User: The target is alkyl hydroperoxide reductase E, a peroxide-reducing enzyme, and the binder is a nanobody.

Target sequence: MAVQPGDPAPDFTLQDTHGTPVHLADVLADGPVLVVFYPFAFSGICTGELCELRDNIEEFETAGVRLLAVSTDPVFTLKAWQQQEGFGFDLLSDFWPHGDVARAYGVLDEQNGHALRGTFLIDADGVVRWAVVNPRGQRRDLEAYRAALAEI

Starting nanobody: EVQLVESGGGLVQPGGSLRLSCAASGFNTYYRWMSWVRQAPGKGLEWVAVITGSGALIDYVDSVKGRFTISRDNAKKSLYLQMNSLRAEDTAVYYCAWVRRARKVWDESSIRVRGQGTLVTVSS

Co-folded model of the target and the binder:
């Protein structure tokens, strides 16, 4: 069962596209975080979703919220995608141990080995304030993120 | 370890210009809010400018609006302050700072990391 509002957010350290560890608790010390799980880099739906986040980054920065986008893709795959699309937020690799962070959030598809479209707003105290999980084929839209931001 | 190193300070006449630079190391600057703060002789720290991780939002203290420009180059892990039309009251030690994500919360508790500073003197 996916992590619910009111739950403590599972902590993690994952590598970004430069191989630099990003530790959730350290990021939360700086302010609230929106963690966005998605199935695959380069897929059409995921590209549309993350480009929409890129093109509207001001709304998140105005709210003081940092975006962390997480998939099971390897670091070099995420680096290529970030360079191609110009994403101005972190892409983090949950590749190895495979899907451990997605599993901790209850959004790993155990049969297919990718993350579902889970979205979790975590406040600076590490408490989940808002959570929605969409299936692989169901795109998130900007209004979903705006609903999450209203909880801050 | 996170380090911020400022440069570009010096002596300049009123009406002159300087460009300050800050080299960051030990962290991914892409996602950190960065600020310039200054300390005039005998005074406390004053917030000057802030820029968000992506550069999407920029803000300034009223006294420097239209004269100073903050910018960043995340690929070079660098922060800049272009200072034009300098005045005597701009004389201060200028610090580059990594700050907490807050739209407008200015006090020393907002600073995560600060450099050692670079002196700007505006004098005839």

Where does the nanobody sit?

Model: It covers a largely acidic surface, including target D30, a helix bearing E58, E61 and T62, and the stretch from G88 to D90. Numbering is sequential along each chain and follows no antibody scheme. Every structure and change in binding here is computed from a model's assessment of the interface, and none is measured.

User: What does W33D/T52H/W98K do to the nanobody?

Model: T52 in CDR2 hydrogen-bonds to target E61 and rests against it. W33 in CDR1 grazes target E61 and G64, and W98 in CDR3 grazes target D30. Computed binding goes down, so the starting design remains the current lead. The variant has no reliable pose. Aspartate may repel target E61, or histidine may crowd it, but the mutations cannot be separated.

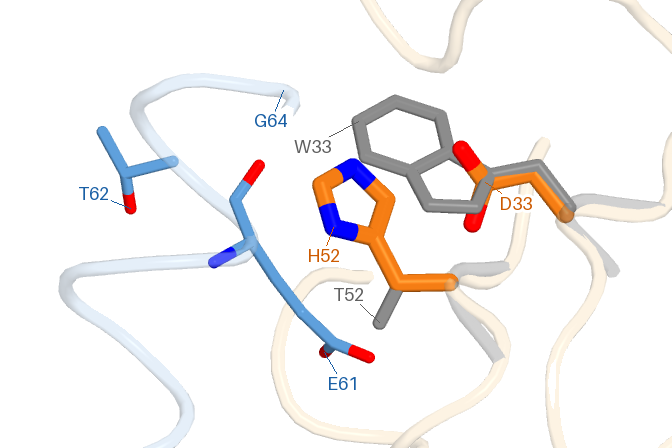
T52H and W33D laid onto the earlier pose near target E61, T62 and G64, with old side chains gray, new ones orange and target residues blue. Throughout, dashed lines are the polar contacts of just the one model drawn; the text counts only contacts that most of the models share.

User: What about L57W?

Model: L57 in CDR2 lies against target E58, E61 and T62. This design is expected to be a stronger binder and becomes the current lead. The tryptophan touches only target T62, but elsewhere binder Y31 gains a hydrogen bond to target D90, binder W98 meets target D30, and binder R112 bonds to the target A29 backbone. The benefit may come from this wider resettling.

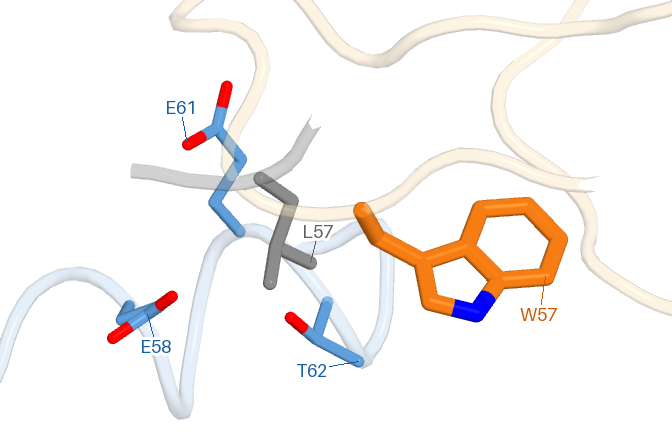
L57W beside target E58, E61 and T62.

User: And Y31L/V105G?

Model: Y31 in CDR1 leans on target R66 and D90, hydrogen-bonding to the latter, while V105 in CDR3 has no lasting contact. Computed binding goes down sharply, and the nanobody cannot be placed with confidence. Losing the tyrosine is a plausible cause, though glycine could also loosen CDR3.

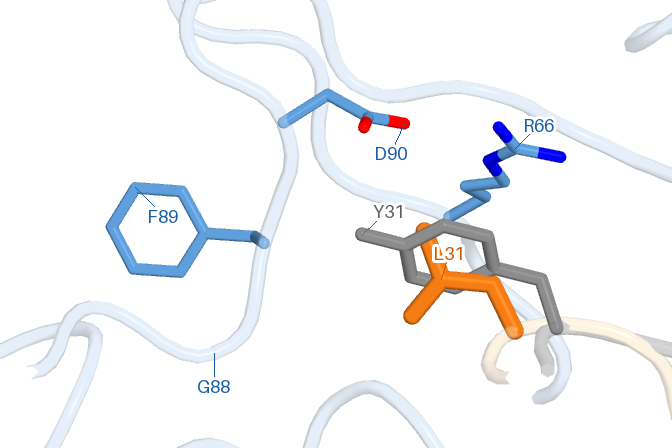
Y31L with target R66, G88, F89 and D90.

User: How does N28D fare?

Model: In the current lead, N28 in CDR1 has no consistent target partner. Computed binding is about unchanged, and the mutation is not kept. The aspartate finds no partner either, which probably explains the indifference.

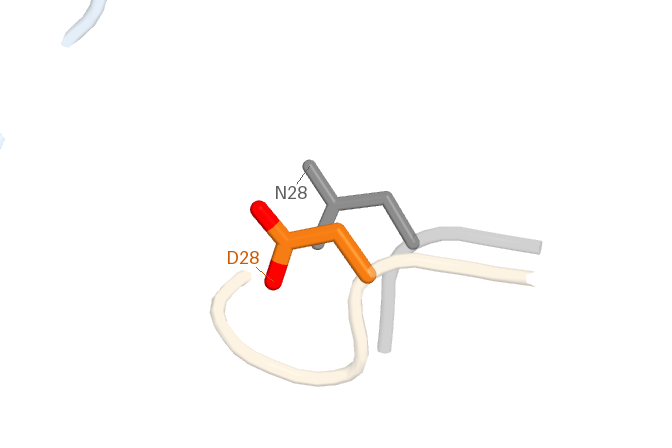
N28D, with no target residue close enough to draw.

User: What about N28D/A56S?

Model: N28 is still unengaged, and A56 in CDR2 sits against target E58. Computed binding goes up, making this the current lead, with W57 retained. Serine keeps the contact with target E58 and adds a hydrogen bond to target E61, while binder D28 only brushes target T20, P21 and V22. Since N28D alone changes little, the likely contributor is the small hydroxyl donating to a carboxylate, although the mutations could cooperate.

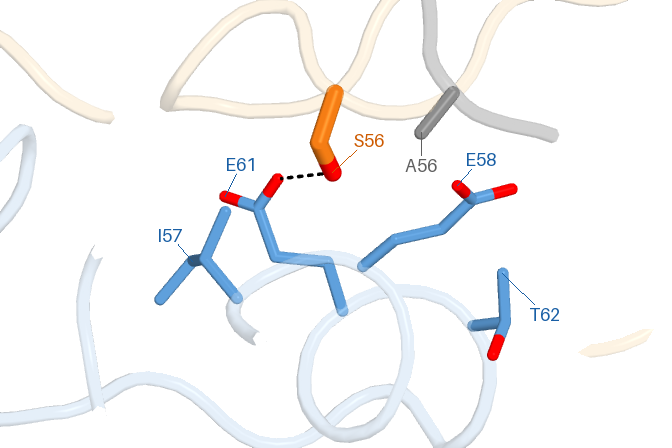
A56S among target I57, E58, E61 and T62.

User: What happens with Y30N/W33K/S56M?

Model: Y30 in CDR1 contacts and hydrogen-bonds to target H18, W33 rests on target E61 and G64, and S56 bonds to target E61. The design is expected to be a much weaker binder, and its pose is uncertain. It gives up aromatic surface and the serine hydroxyl together, so any of these losses could matter.

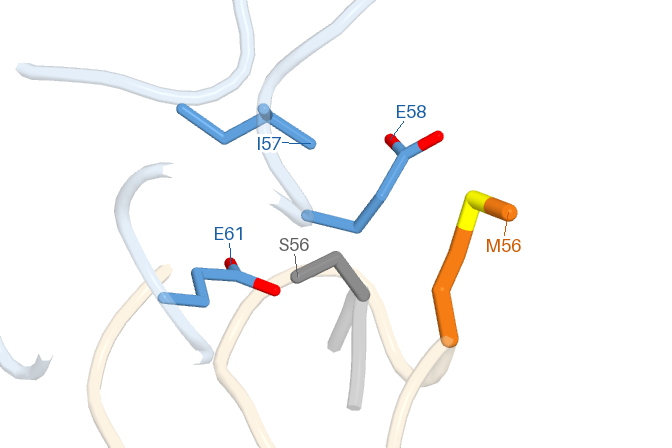
S56M near target I57, E58 and E61.

User: And D28F/G53H/S56R?

Model: D28 skims target T20 to V22, while the G53 backbone and S56 both hydrogen-bond to target E61. Computed binding goes far down, with no dependable pose to inspect. Bulky residues may not fit where CDR2 closes around the glutamate, though the phenylalanine could share the blame.

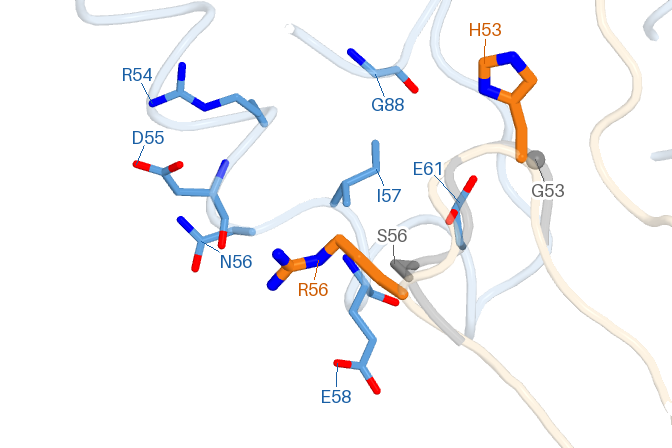
S56R and G53H laid onto the earlier pose, near target residues including I57, E58 and E61.

User: What does D28N/S56A/R112A do?

Model: D28 lightly touches target T20 to V22, S56 bonds to target E61, and R112 in CDR3 forms a salt bridge with target D30. A much weaker binder is expected, and no trustworthy placement emerges. The changes at 28 and 56 simply restore the L57W design, which does have a defined pose, so losing the salt bridge probably adds to the damage.

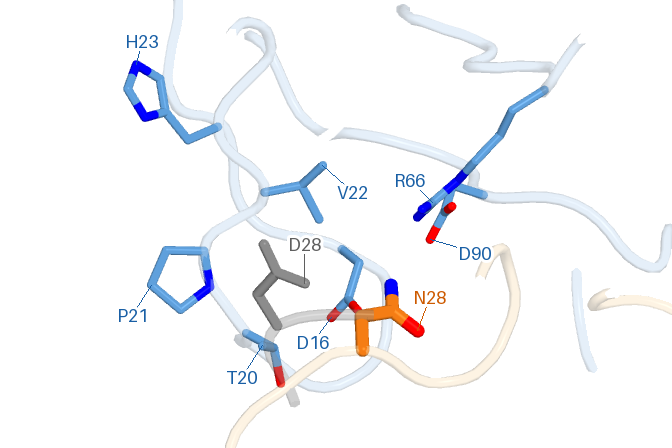
D28N laid onto the earlier pose, near target residues including D16, T20, P21 and V22.

User: How about S56K/R101Q?

Model: S56 touches target E58 and bonds to E61. R101 in CDR3 hydrogen-bonds to the target backbone at V27, G31, P32 and G64, and pairs backbone to backbone with target D30. Computed binding goes down steeply, leaving the pose unresolved. Glutamine probably cannot match arginine's reach and spread of hydrogen-bond donors, and lysine may be too long for position 56, but neither effect is isolated.

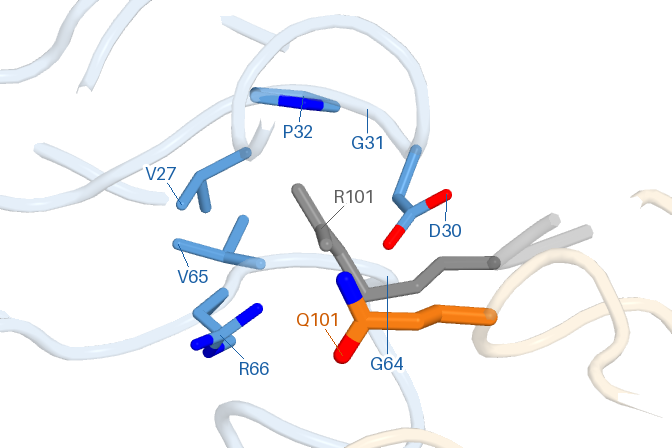
R101Q with target V27, D30 to P32 and G64 to R66.

User: What about D28S/Y31L?

Model: D28 has its glancing contact with target T20 to V22, and Y31 now lies across target G88, F89 and D90. This is expected to be a far weaker binder. Neither new residue holds a contact, and binder G53 loses its hydrogen bond to target E61. Both designs containing Y31L fare badly, suggesting that a flat ring suits this surface better than branched leucine, although each carries another mutation.

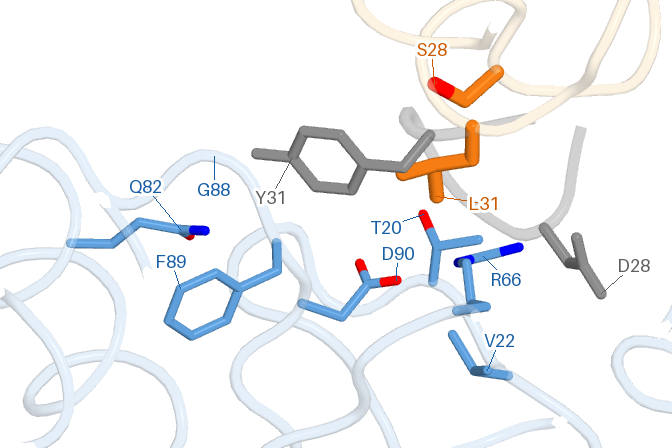
Y31L and D28S near target T20, V22, G88, F89 and D90.

User: And R32Y/W98R?

Model: R32 in CDR1 forms a salt bridge with target D30 but sits near the like charge of target R66. W98 touches and hydrogen-bonds to target D30. Computed binding stays about level, and the current lead stands. The pose shifts, with binder Y32 just reaching target D30 and R66 and binder R98 unengaged. New hydrogen bonds, from binder Y30 to the target G88 backbone and binder Y31 to target D90, may offset the losses, as may reduced repulsion.

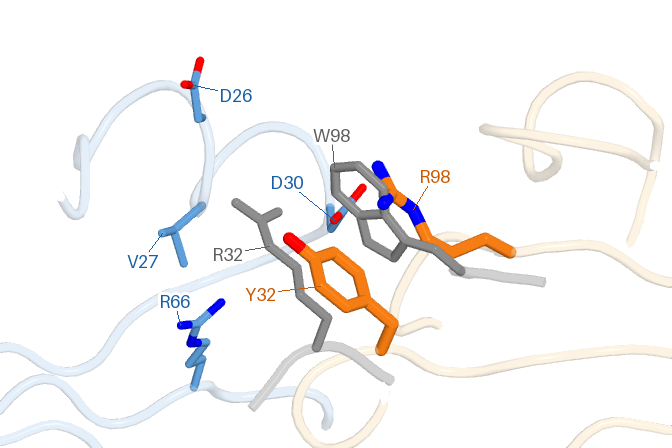
R32Y and W98R with target D26, V27, D30 and R66.

User: What does D28N/W98R give?

Model: D28 grazes target T20 to V22, and W98 engages target D30. Computed binding goes down a long way. Binder R98 makes a salt bridge with target D30, yet binder Y30, Y31 and W33 lose their packing against target H18, G88 and E61, respectively. The charge pair may not repay that disruption. Since W98R is tolerated alongside R32Y with similar losses, though, the contacts do not fully explain the drop.

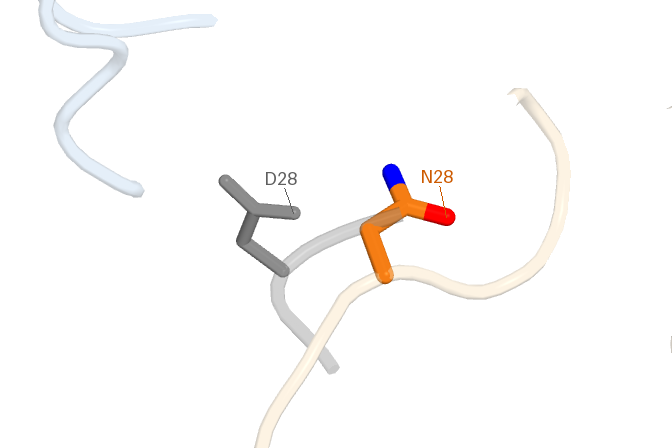
D28N with the old binder laid onto the new pose and no target residue near enough to draw.

User: How does T29I/Y30S do?

Model: T29 has no stable contact, whereas Y30 rests against target H18 and hydrogen-bonds to it. The design is expected to be a weaker binder. Neither replacement engages the target, and binder Y31 and W33 lose some packing. Serine is probably too short to reach the histidine, though isoleucine may also disturb the loop.

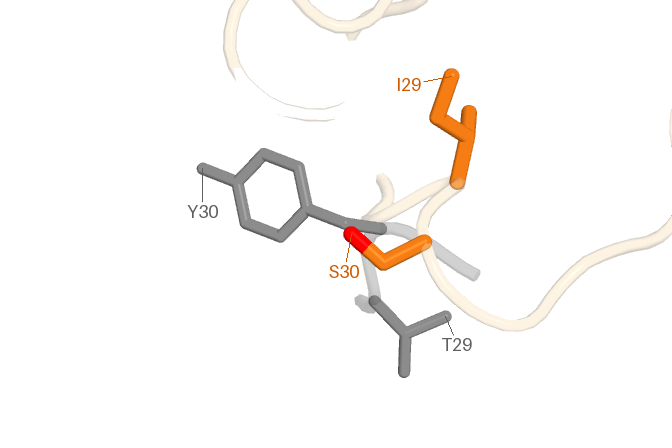
Y30S and T29I with the old binder laid onto the new pose and no target residue within drawing range.

User: What about T52S/S54A/W57L?

Model: T52 hydrogen-bonds to target E61, S54 does so through both side chain and backbone, and W57 touches target T62. Computed binding goes up, and all three mutations pass into the current lead. Binder S52 keeps its bond, A54 keeps only the backbone bond, and L57 again spans target E58, E61 and T62. Binder S56 adds a backbone bond to target E61, and binder R100 settles against target D30.

Smaller side chains may let CDR2 fit the helix more closely. Tryptophan beats leucine in the starting background, so the return to leucine cannot be credited by itself.

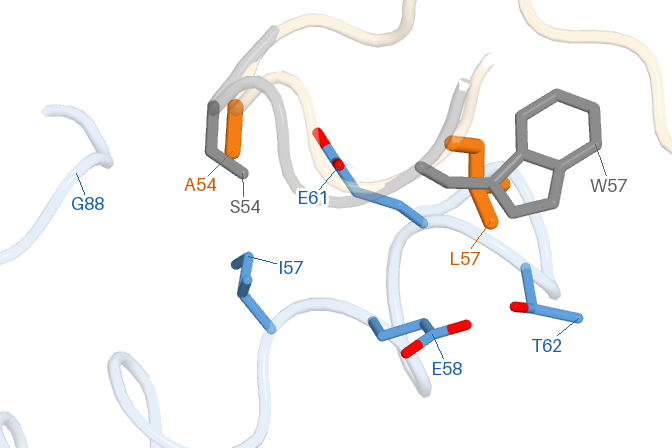
S54A and W57L with target I57, E58, E61, T62 and G88.

User: And S110N?

Model: S110 in CDR3 makes no persistent target contact. Computed binding is essentially the same, so serine stays. Asparagine is equally unengaged, suggesting that this position contributes little to the interface.

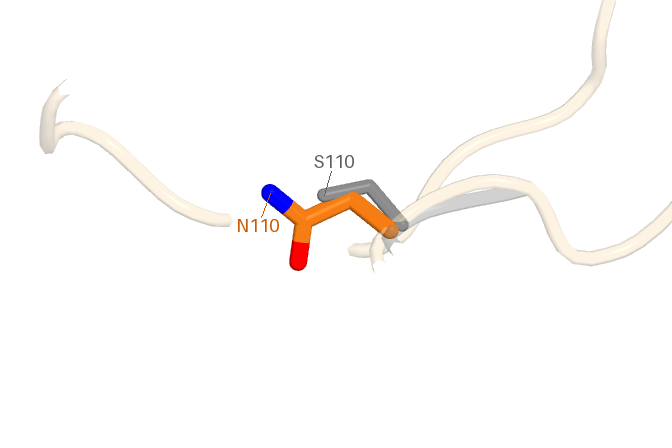
S110N, with no target residue close enough to show.

User: What happens with Y31S/R32F/S52G?

Model: Y31 covers target G88 to D90, R32 pairs with target D30 and bonds to the target D26 backbone, and S52 bonds to target E61. A far weaker binder is expected, with no convincing pose. Stripping side-chain contacts from all these patches at once probably leaves too little to hold the nanobody in place.

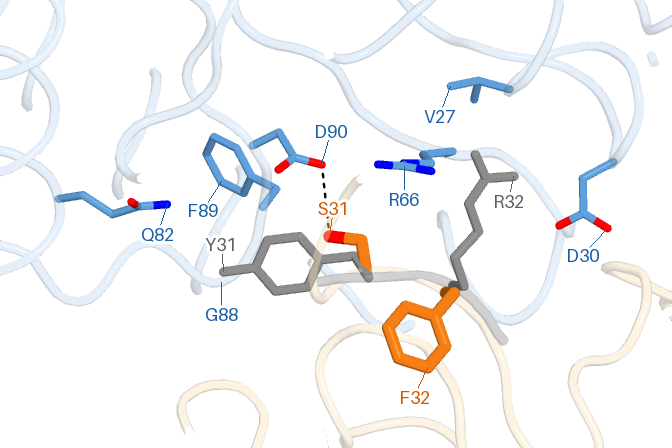
Y31S and R32F near target D30, R66, G88, F89 and D90.

User: How about F27L/R101N?

Model: F27 in CDR1 rests on target P21. R101 lies along target D30, G31, G64 and R66, bonding to the target backbone at D30, G31, P32 and G64. Computed binding goes down. Leucine only skims target T20, while asparagine keeps the bonds to target D30 and G64 but loses those to G31 and P32. Shorter reach at either position could account for the decline.

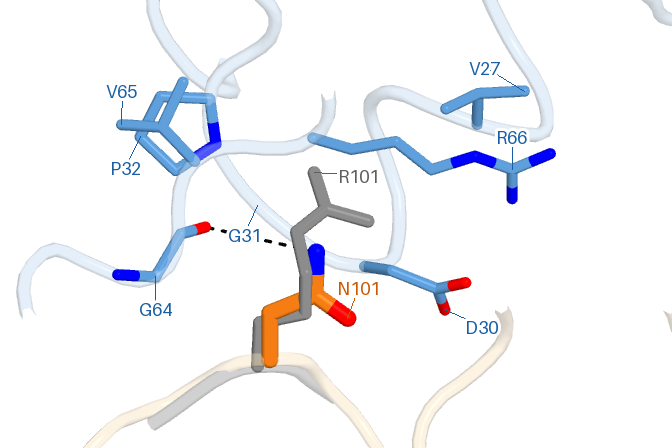
R101N with target V27, D30 to P32 and G64 to R66.

User: Which design comes out best overall?

Model: The current lead, which differs from the start by N28D/T52S/S54A/A56S. It is expected to be a much stronger binder than the starting nanobody, and its interface is predicted with confidence.

Its sequence: EVQLVESGGGLVQPGGSLRLSCAASGFDTYYRWMSWVRQAPGKGLEWVAVISGAGSLIDYVDSVKGRFTISRDNAKKSLYLQMNSLRAEDTAVYYCAWVRRARKVWDESSIRVRGQGTLVTVSS

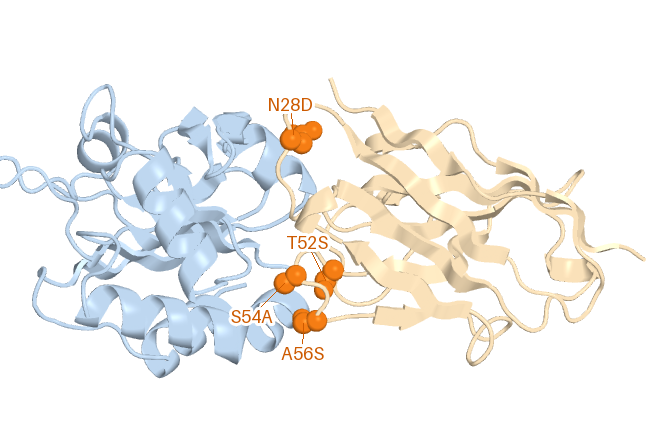
The whole final complex, with the target pale blue, the binder pale orange and side chains that differ from the start as orange spheres.

User: What does this target want from a binder?

Model: The predictions favor a compact CDR2 that surrounds target E61 with hydroxyl and backbone hydrogen bonds, using binder S52, G53, A54 and S56. Leucine or tryptophan at binder position 57 can cover target T62. In CDR1 they favor aromatic rings, with binder Y30 on target H18, binder Y31 across target G88 to D90, and binder W33 against target E61 and G64. Around target D30 they favor arginines, with binder R32 and R112 forming salt bridges and binder R101 reaching the surrounding backbone, although R32 can be traded away alongside W98R.

Designs that put bulky residues at binder positions 52, 53 or 56, remove the CDR1 rings, or shorten R101 or R112 are predicted to bind more weakly, and extra positive charge is no sure gain on this acidic surface. Most of this evidence comes from combined mutations, so it supports the overall pattern more firmly than any single substitution.